The target is the ribosomal silencing factor RsfS from Acidobacteriota, a protein that keeps the two ribosomal subunits from joining. The site considered here spans strands, loops and a helical stretch, and mixes aromatic and aliphatic side chains with polar ones.

Target sequence: MCILSHYSTIRSGAILSGADRNQPDTPLWLVAVRAAESKKATEIKVLDLTGVTSFTDCFVVCTGANARQIQAITEEIGLKLKEHGEFPISMEGYNQAEWVLVDYGDFLVHIFSPRSRAYYDLERLWRNARNVEIPAA

The binder is a nanobody (VHH), starting from this sequence: QVQLVESGGGLVQVGGSLRLSCVVSGSVSGYSNVGWYRQAPGKRREMVADINSDSTIKYAGSVKGRFTISRDNAKKTSYLQMNNVKPEDTGVYYCRLLEFIFYWGQGTQVTVSS

The predicted pose of the binder on its target:
Amino acid sequence: MCILSHYSTIRSGAILSGADRNQPDTPLWLVAVRAAESKKATEIKVLDLTGVTSFTDCFVVCTGANARQIQAITEEIGLKLKEHGEFPISMEGYNQAEWVLVDYGDFLVHIFSPRSRAYYDLERLWRNARNVEIPAA
Amino acid sequence: QVQLVESGGGLVQVGGSLRLSCVVSGSVSGYSNVGWYRQAPGKRREMVADINSDSTIKYAGSVKGRFTISRDNAKKTSYLQMNNVKPEDTGVYYCRLLEFIFYWGQGTQVTVSS
């Protein structure tokens, strides 16, 4: 599941260990989740895509109430992942902030407006993905 | 590798019609949301039409009633039927696929002339 994403993060974390610090491995998708929570994101879900596609291991999906909050959520996720040596491969939609998609390779981050969340309904599109329980903070 | 190829662009007279096609090729896990966007010179890229996997459709207000989006899932092809075109419809038209990330075509030019 997203434990396999943690294994992929350990390979990236080995690079990080060579760079800056020896810290317990937190799954990088969970770092993104905590960052989103700190900026009051809502409807935070993690979908396990292993067994559905080889493109990525999981989606981190959340909702921001408005463009400013969507951008703030995006920025905080970027900041916290940077602290773990992790950088996006690509980012789309930041300026319009209706649907921001950040590709971190092993996982994708989707930050929706409420309207875009309802319209695209990614959970229904990817209903074969398993929901990952987010550990309590 | 996923690729999107638009076709059907060109010169069209005011009030005329044009049909754009977008074929998706390569390894695609799902053929989910497809959309058409356009960019006029000096303007930002804007949504024109969008169709979900359940066939729910969204149109920009400026094209509603004149343009029709459709899809053929077996051929992984989307279509934009442009009727009663106006000068403000001039621009480069891009198709977009949402699978896991956004995939974009190279664009096809539509020029509306009097």

Numbering runs sequentially along each chain and follows no antibody scheme. All structures and effects described here come from computation, and none has been measured experimentally. Each step makes one or more replacements in the template, the best design so far, and is compared with it. The first template is the starting nanobody, which has no reliable predicted position on the target.

Step 1 pairs Y31A in CDR1 with F100Y in CDR3, and the result is a poorer predicted binder. One replacement removes an aromatic ring and the other adds a hydroxyl to a ring. Neither design docks convincingly, so contacts cannot explain the drop.

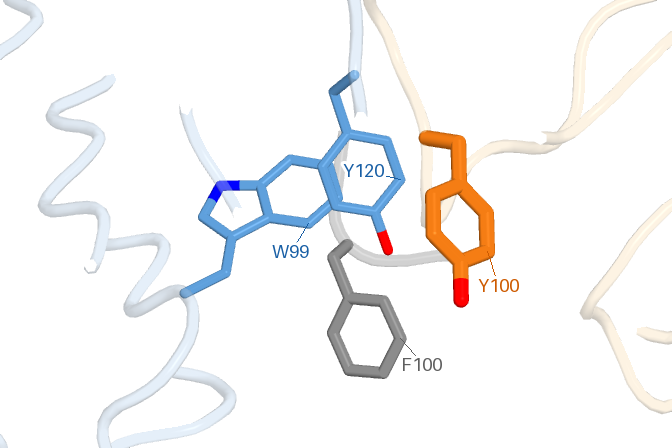
F100Y near target W99 and Y120, with the old binder laid onto the new pose; in the close-ups the old side chain is gray, the new one orange and target residues blue. In every panel, a dashed line is a polar contact in that particular model; the text follows the consensus of the predictions, so the two can differ.

Step 2, N52K in CDR2 with E99K in CDR3, scores about level with the template. The lysines make the loops more positive, but the binder's position stays uncertain and they are not kept.

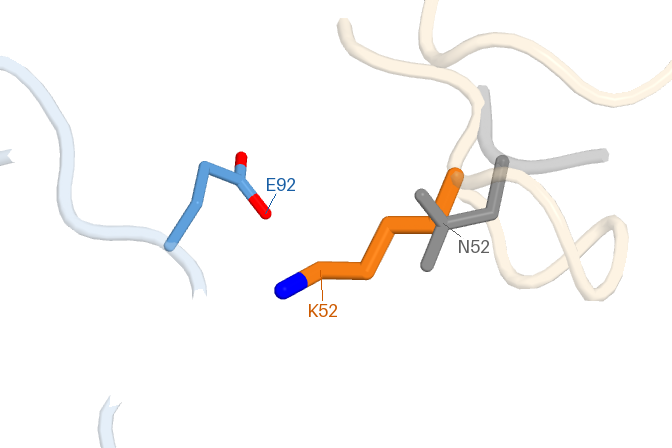
N52K near target E92, with the old binder overlaid on the new pose.

Step 3 makes S32V in CDR1 and I57T in CDR2, and predicted affinity is lower. The first loop trades a hydroxyl for a nonpolar branch and the second does roughly the reverse, with no dependable interface to interpret.

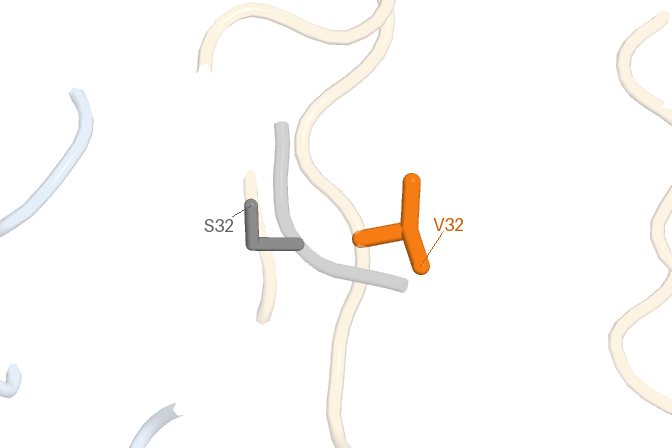
S32V, with the old binder overlaid on the new pose and no target residue close enough to draw.

With N52I and D54S, both in CDR2, step 4 leaves predicted affinity essentially unchanged. A more hydrophobic, less acidic loop does not settle the docking, and the template stays.

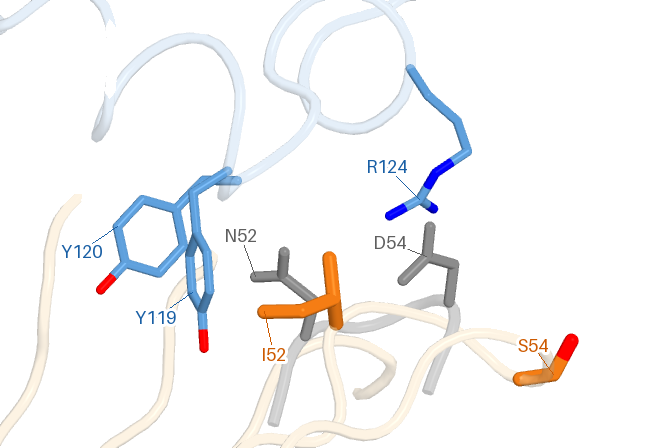
N52I and D54S with target Y119, Y120 and R124.

Step 5 tries D50S and S53T in the same loop and scores below the template. It removes a carboxylate and adds a methyl group, but the placement is too uncertain to say why that hurts.

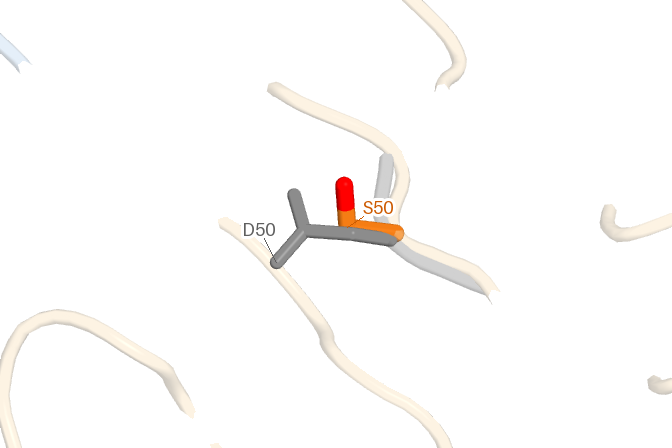
D50S, with the old binder overlaid on the new pose and no target residue in drawing range.

Step 6 rewrites CDR3 with R96D, F100L, I101M and F102L, giving a poorer predicted binder. The charge reversal or the loss of aromatic rings could be responsible, though there are no trustworthy contacts to check.

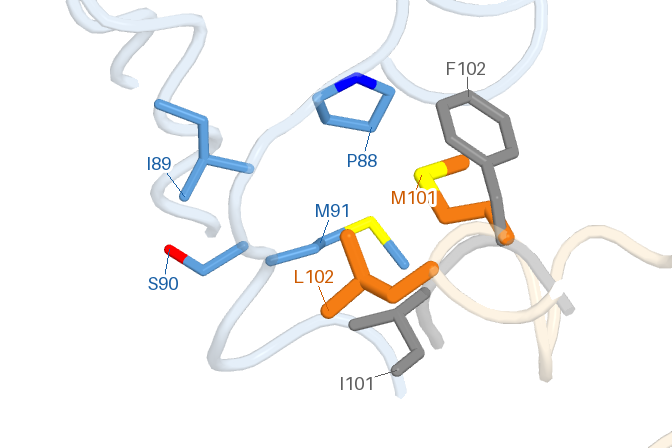
I101M and F102L near target P88, I89, S90 and M91, with the old binder overlaid on the new pose.

In step 7, D50F in CDR2 and F102Y in CDR3 lower the predicted affinity. A bulky ring takes the place of a small acid and another ring gains a hydroxyl, again without a defined binding mode.

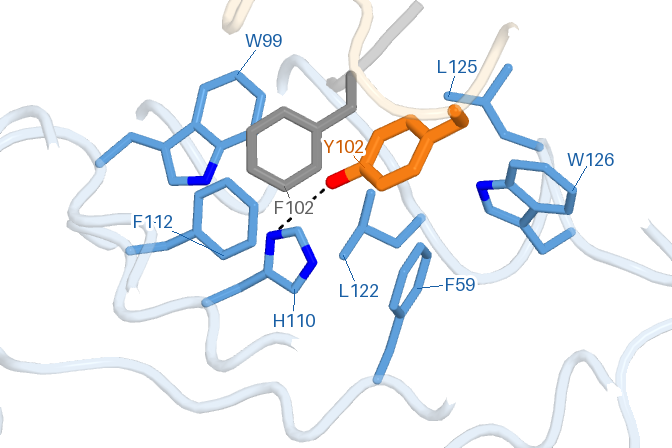
F102Y among target F59, W99, H110, L125 and W126, with the old binder overlaid on the new pose.

Step 8 is the single CDR2 replacement D54G, which scores much like the template and is not retained. As in step 4, losing this aspartate appears to matter little while the nanobody has no settled site.

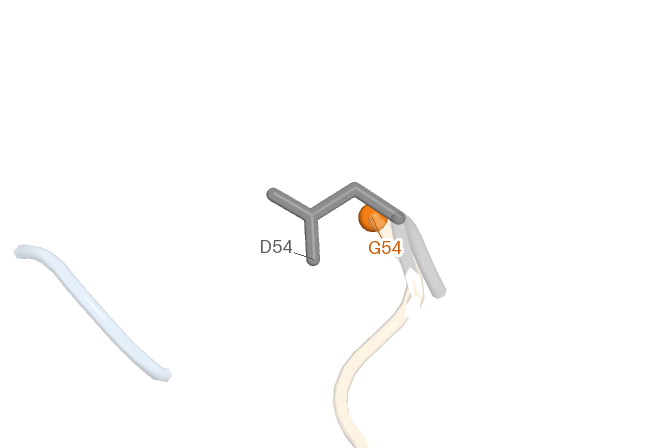
D54G, with the old binder overlaid on the new pose and no target residue near enough to show.

Step 9 combines I57W and K58L in CDR2 with L98V and F100I in CDR3, and predicted affinity falls. CDR2 becomes more hydrophobic and the CDR3 side chains shrink, but the docking remains unresolved. The starting sequence is still the template.

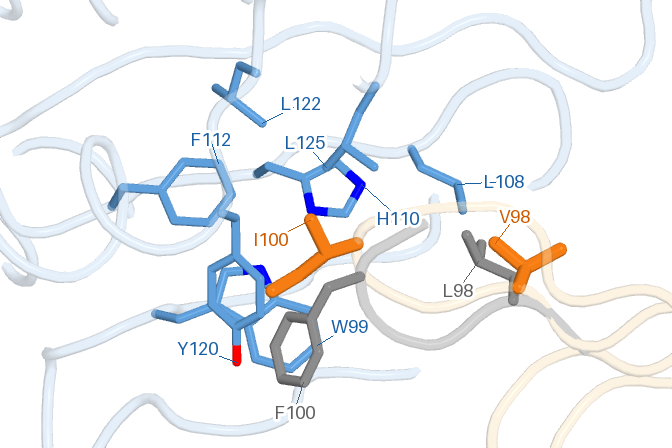
F100I and L98V near target W99, L108, H110, Y120 and L125, with the old binder overlaid on the new pose.

Step 10 makes F100Y alone in CDR3 and yields a better predicted binder, which becomes the template. The nanobody now has a credible placement. Its Y100 lies against target L49, V52, T53, F59 and W126 and forms a backbone hydrogen bond to W126. Tyrosine keeps the ring and adds a polar tip, which plausibly suits a hydrophobic patch bordered by a threonine. Step 1 differs from this design only by Y31A, so that replacement is harmful in this background.

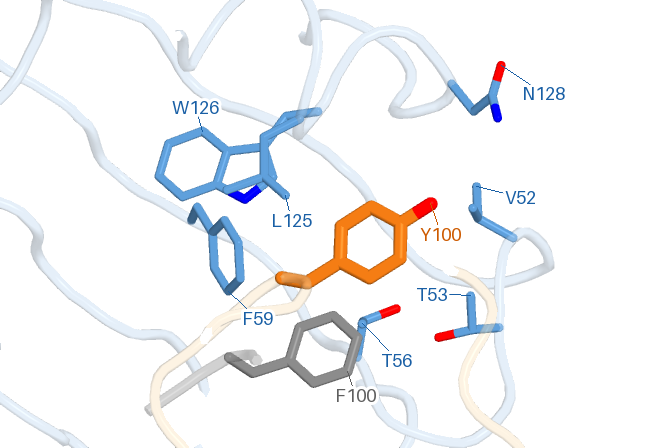
F100Y with target V52, T53, F59, L125 and W126.

Step 11 introduces N33W in CDR1 and K58I in CDR2, and the modelled interface deteriorates sharply. In the template, binder N33 rests on target Y120 and binder K58 on target Y119, whereas the variant can no longer be placed reliably. Tryptophan may be too large for the space beside Y120, but its effect cannot be separated from that of the β-branched isoleucine. Both are dropped.

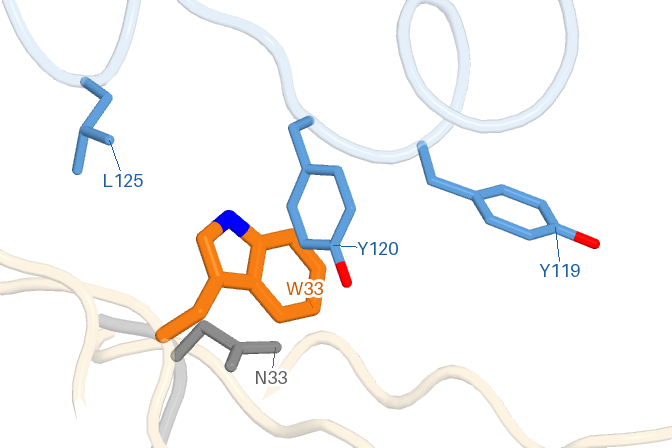
N33W with target Y119, Y120 and L125.

Step 12 makes L98F and E99V in CDR3, and the modelled interface improves greatly. Binder L98 touches target W99, Y120 and L125, while F98 reaches W99, L101, H110, L122 and L125. Next to it, binder E99 only grazes target L125, while V99 sits against W126. The larger ring probably fills the hydrophobic space between strands and helix more fully, and valine avoids holding a charge beside nonpolar groups, though their shares are unknown.

The nanobody also shifts. Its D50 gains packing and a backbone hydrogen bond with target Y119, plus a hydrogen bond to Y120. Its Y100 gives up target F59 and the backbone bond to W126. Both replacements are carried forward.

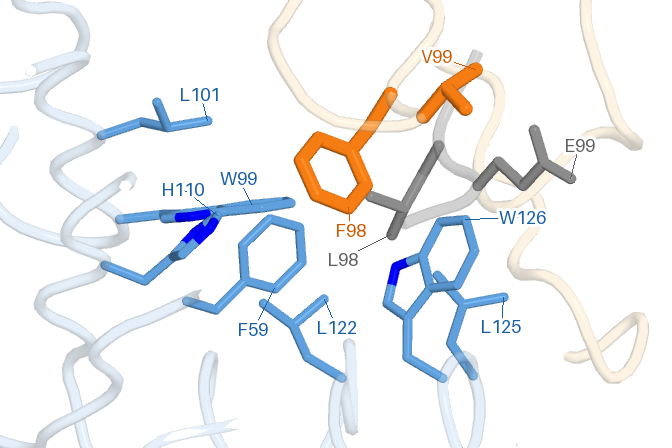
L98F and E99V with target F59, W99, L101, H110, L122, L125 and W126.

Step 13 brings S29P and S32Y in CDR1, K58L in CDR2 and I101T in CDR3, and scores above the template. P29 brushes target W126 where serine has no lasting contact, and Y32 loses the serine's faint contact with target L125. L58 leans on target Y119 as the lysine does, but without a charge. The smaller T101 keeps target F55 and lets go of L108.

Elsewhere, binder R44 meets target N95, binder N52 gains backbone-mediated hydrogen bonds with target Y119 and Y120, and binder Y100 loses a hydrogen bond to target T53. The replaced residues add little direct contact, so the benefit may come from how the loops sit. All four enter the template.

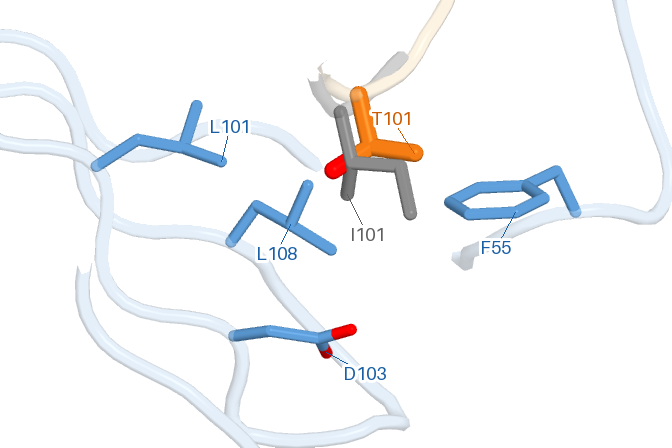
I101T with target F55, L101, D103 and L108.

Step 14 pairs Y31A in CDR1 with T56I in CDR2, and predicted affinity is higher. Binder position 31 only skims target L125 with either side chain. I56 preserves the backbone hydrogen bond to target Y119 and adds packing against that residue, a plausible benefit of exchanging a hydroxyl for hydrocarbon. Binder R96 gains a hydrogen bond to target Y120 as binder N52 loses its bond to that residue's backbone, and binder D54 comes close to the like-charged target D121. Both replacements are kept. Whatever cost Y31A carries in step 1 is here either absent or outweighed.

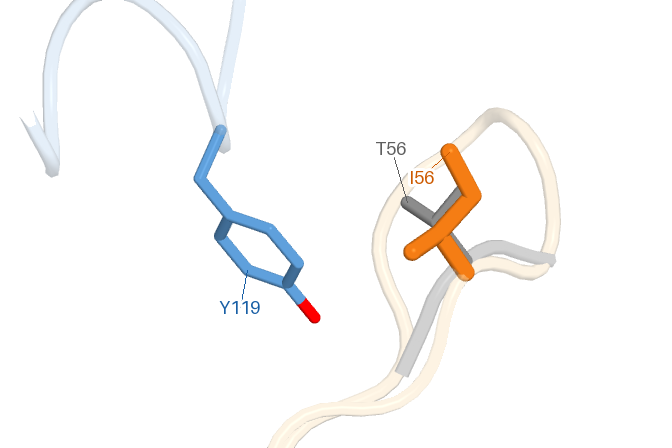
T56I with target Y119.

Step 15, G30S in CDR1 with I57P in CDR2, makes no appreciable difference to predicted affinity. Binder position 30 has no persistent contact either way, and position 57 stays at the fringe of target Y119. Binder A31 settles onto target L125 and binder D54 is no longer close to target D121, but binder I56 stops packing against Y119. These changes may offset each other, and the template is unchanged.

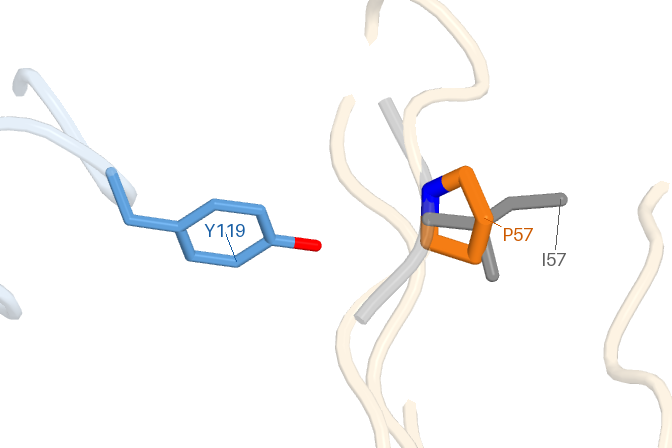
I57P with target Y119.

Step 16 combines N33I in CDR1 with I57P in CDR2, and the modelled interface improves, so both are kept. I33 retains the asparagine's contact with target Y120 and extends to L125, while P57 remains marginal to target Y119. Binder P29 and A31 now press against target W126 and L125, respectively. The like-charge approach to target D121 disappears, although target Y119 loses packing from binder D50 and a hydrogen bond from binder N52 to its backbone.

Since I57P also appears in the neutral step 15, N33I is the likelier cause, though it is not tested alone. A medium-sized aliphatic side chain seems to fit between the target's tyrosine and leucine, where the tryptophan of step 11 may not.

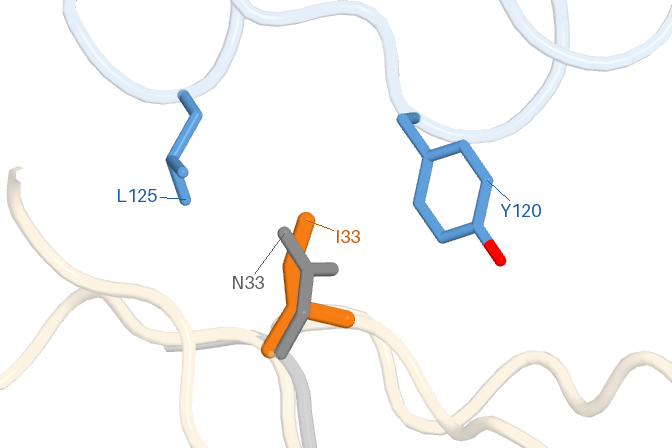
N33I with target Y120 and L125.

The design from step 16 is the best overall and a far better predicted binder than the start, with a confidently modelled interface. It carries S29P, Y31A, S32Y, N33I, T56I, I57P, K58L, L98F, E99V, F100Y and I101T.

Final sequence: QVQLVESGGGLVQVGGSLRLSCVVSGSVPGAYIVGWYRQAPGKRREMVADINSDSIPLYAGSVKGRFTISRDNAKKTSYLQMNNVKPEDTGVYYCRLFVYTFYWGQGTQVTVSS

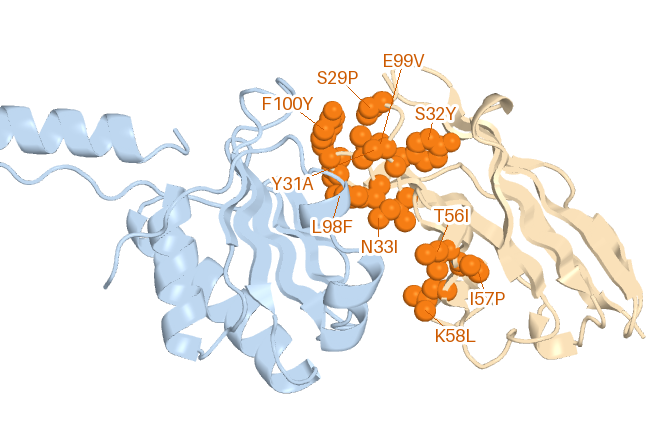
The whole final complex, with the target pale blue, the binder pale orange and side chains that differ from the start as orange spheres.

Against this target, the predictions favor a largely aromatic, hydrophobic CDR3. A phenylalanine at binder position 98 sits among target F59, W99, H110, L122 and L125. A small nonpolar residue at 99 lies on target W126 and bonds to it through the backbone. Tyrosine at 100, the only replacement shown to help on its own, meets target T53, F55 and W126. Around these, binder T101 covers target F55, binder R96 and F102 share target W99, and the binder's framework W104 hydrogen-bonds to target E92.

Along the target's helix, the predictions favor compact nonpolar side chains backed by polar contacts. In CDR1, I33 spans target Y120 and L125, with A31 on L125 and P29 on the adjoining W126. In CDR2, L58 packs against target Y119, while D50, N52 and I56 hold it through backbone hydrogen bonds. Binder D50 also bonds to target Y120, and binder D54 forms a salt bridge with target R124.

The features to avoid are less certain, because each is tested alongside other replacements. The models lean against a very bulky residue at binder position 33, a charge at 99, and a CDR3 whose aromatic rings are exchanged for aliphatic side chains.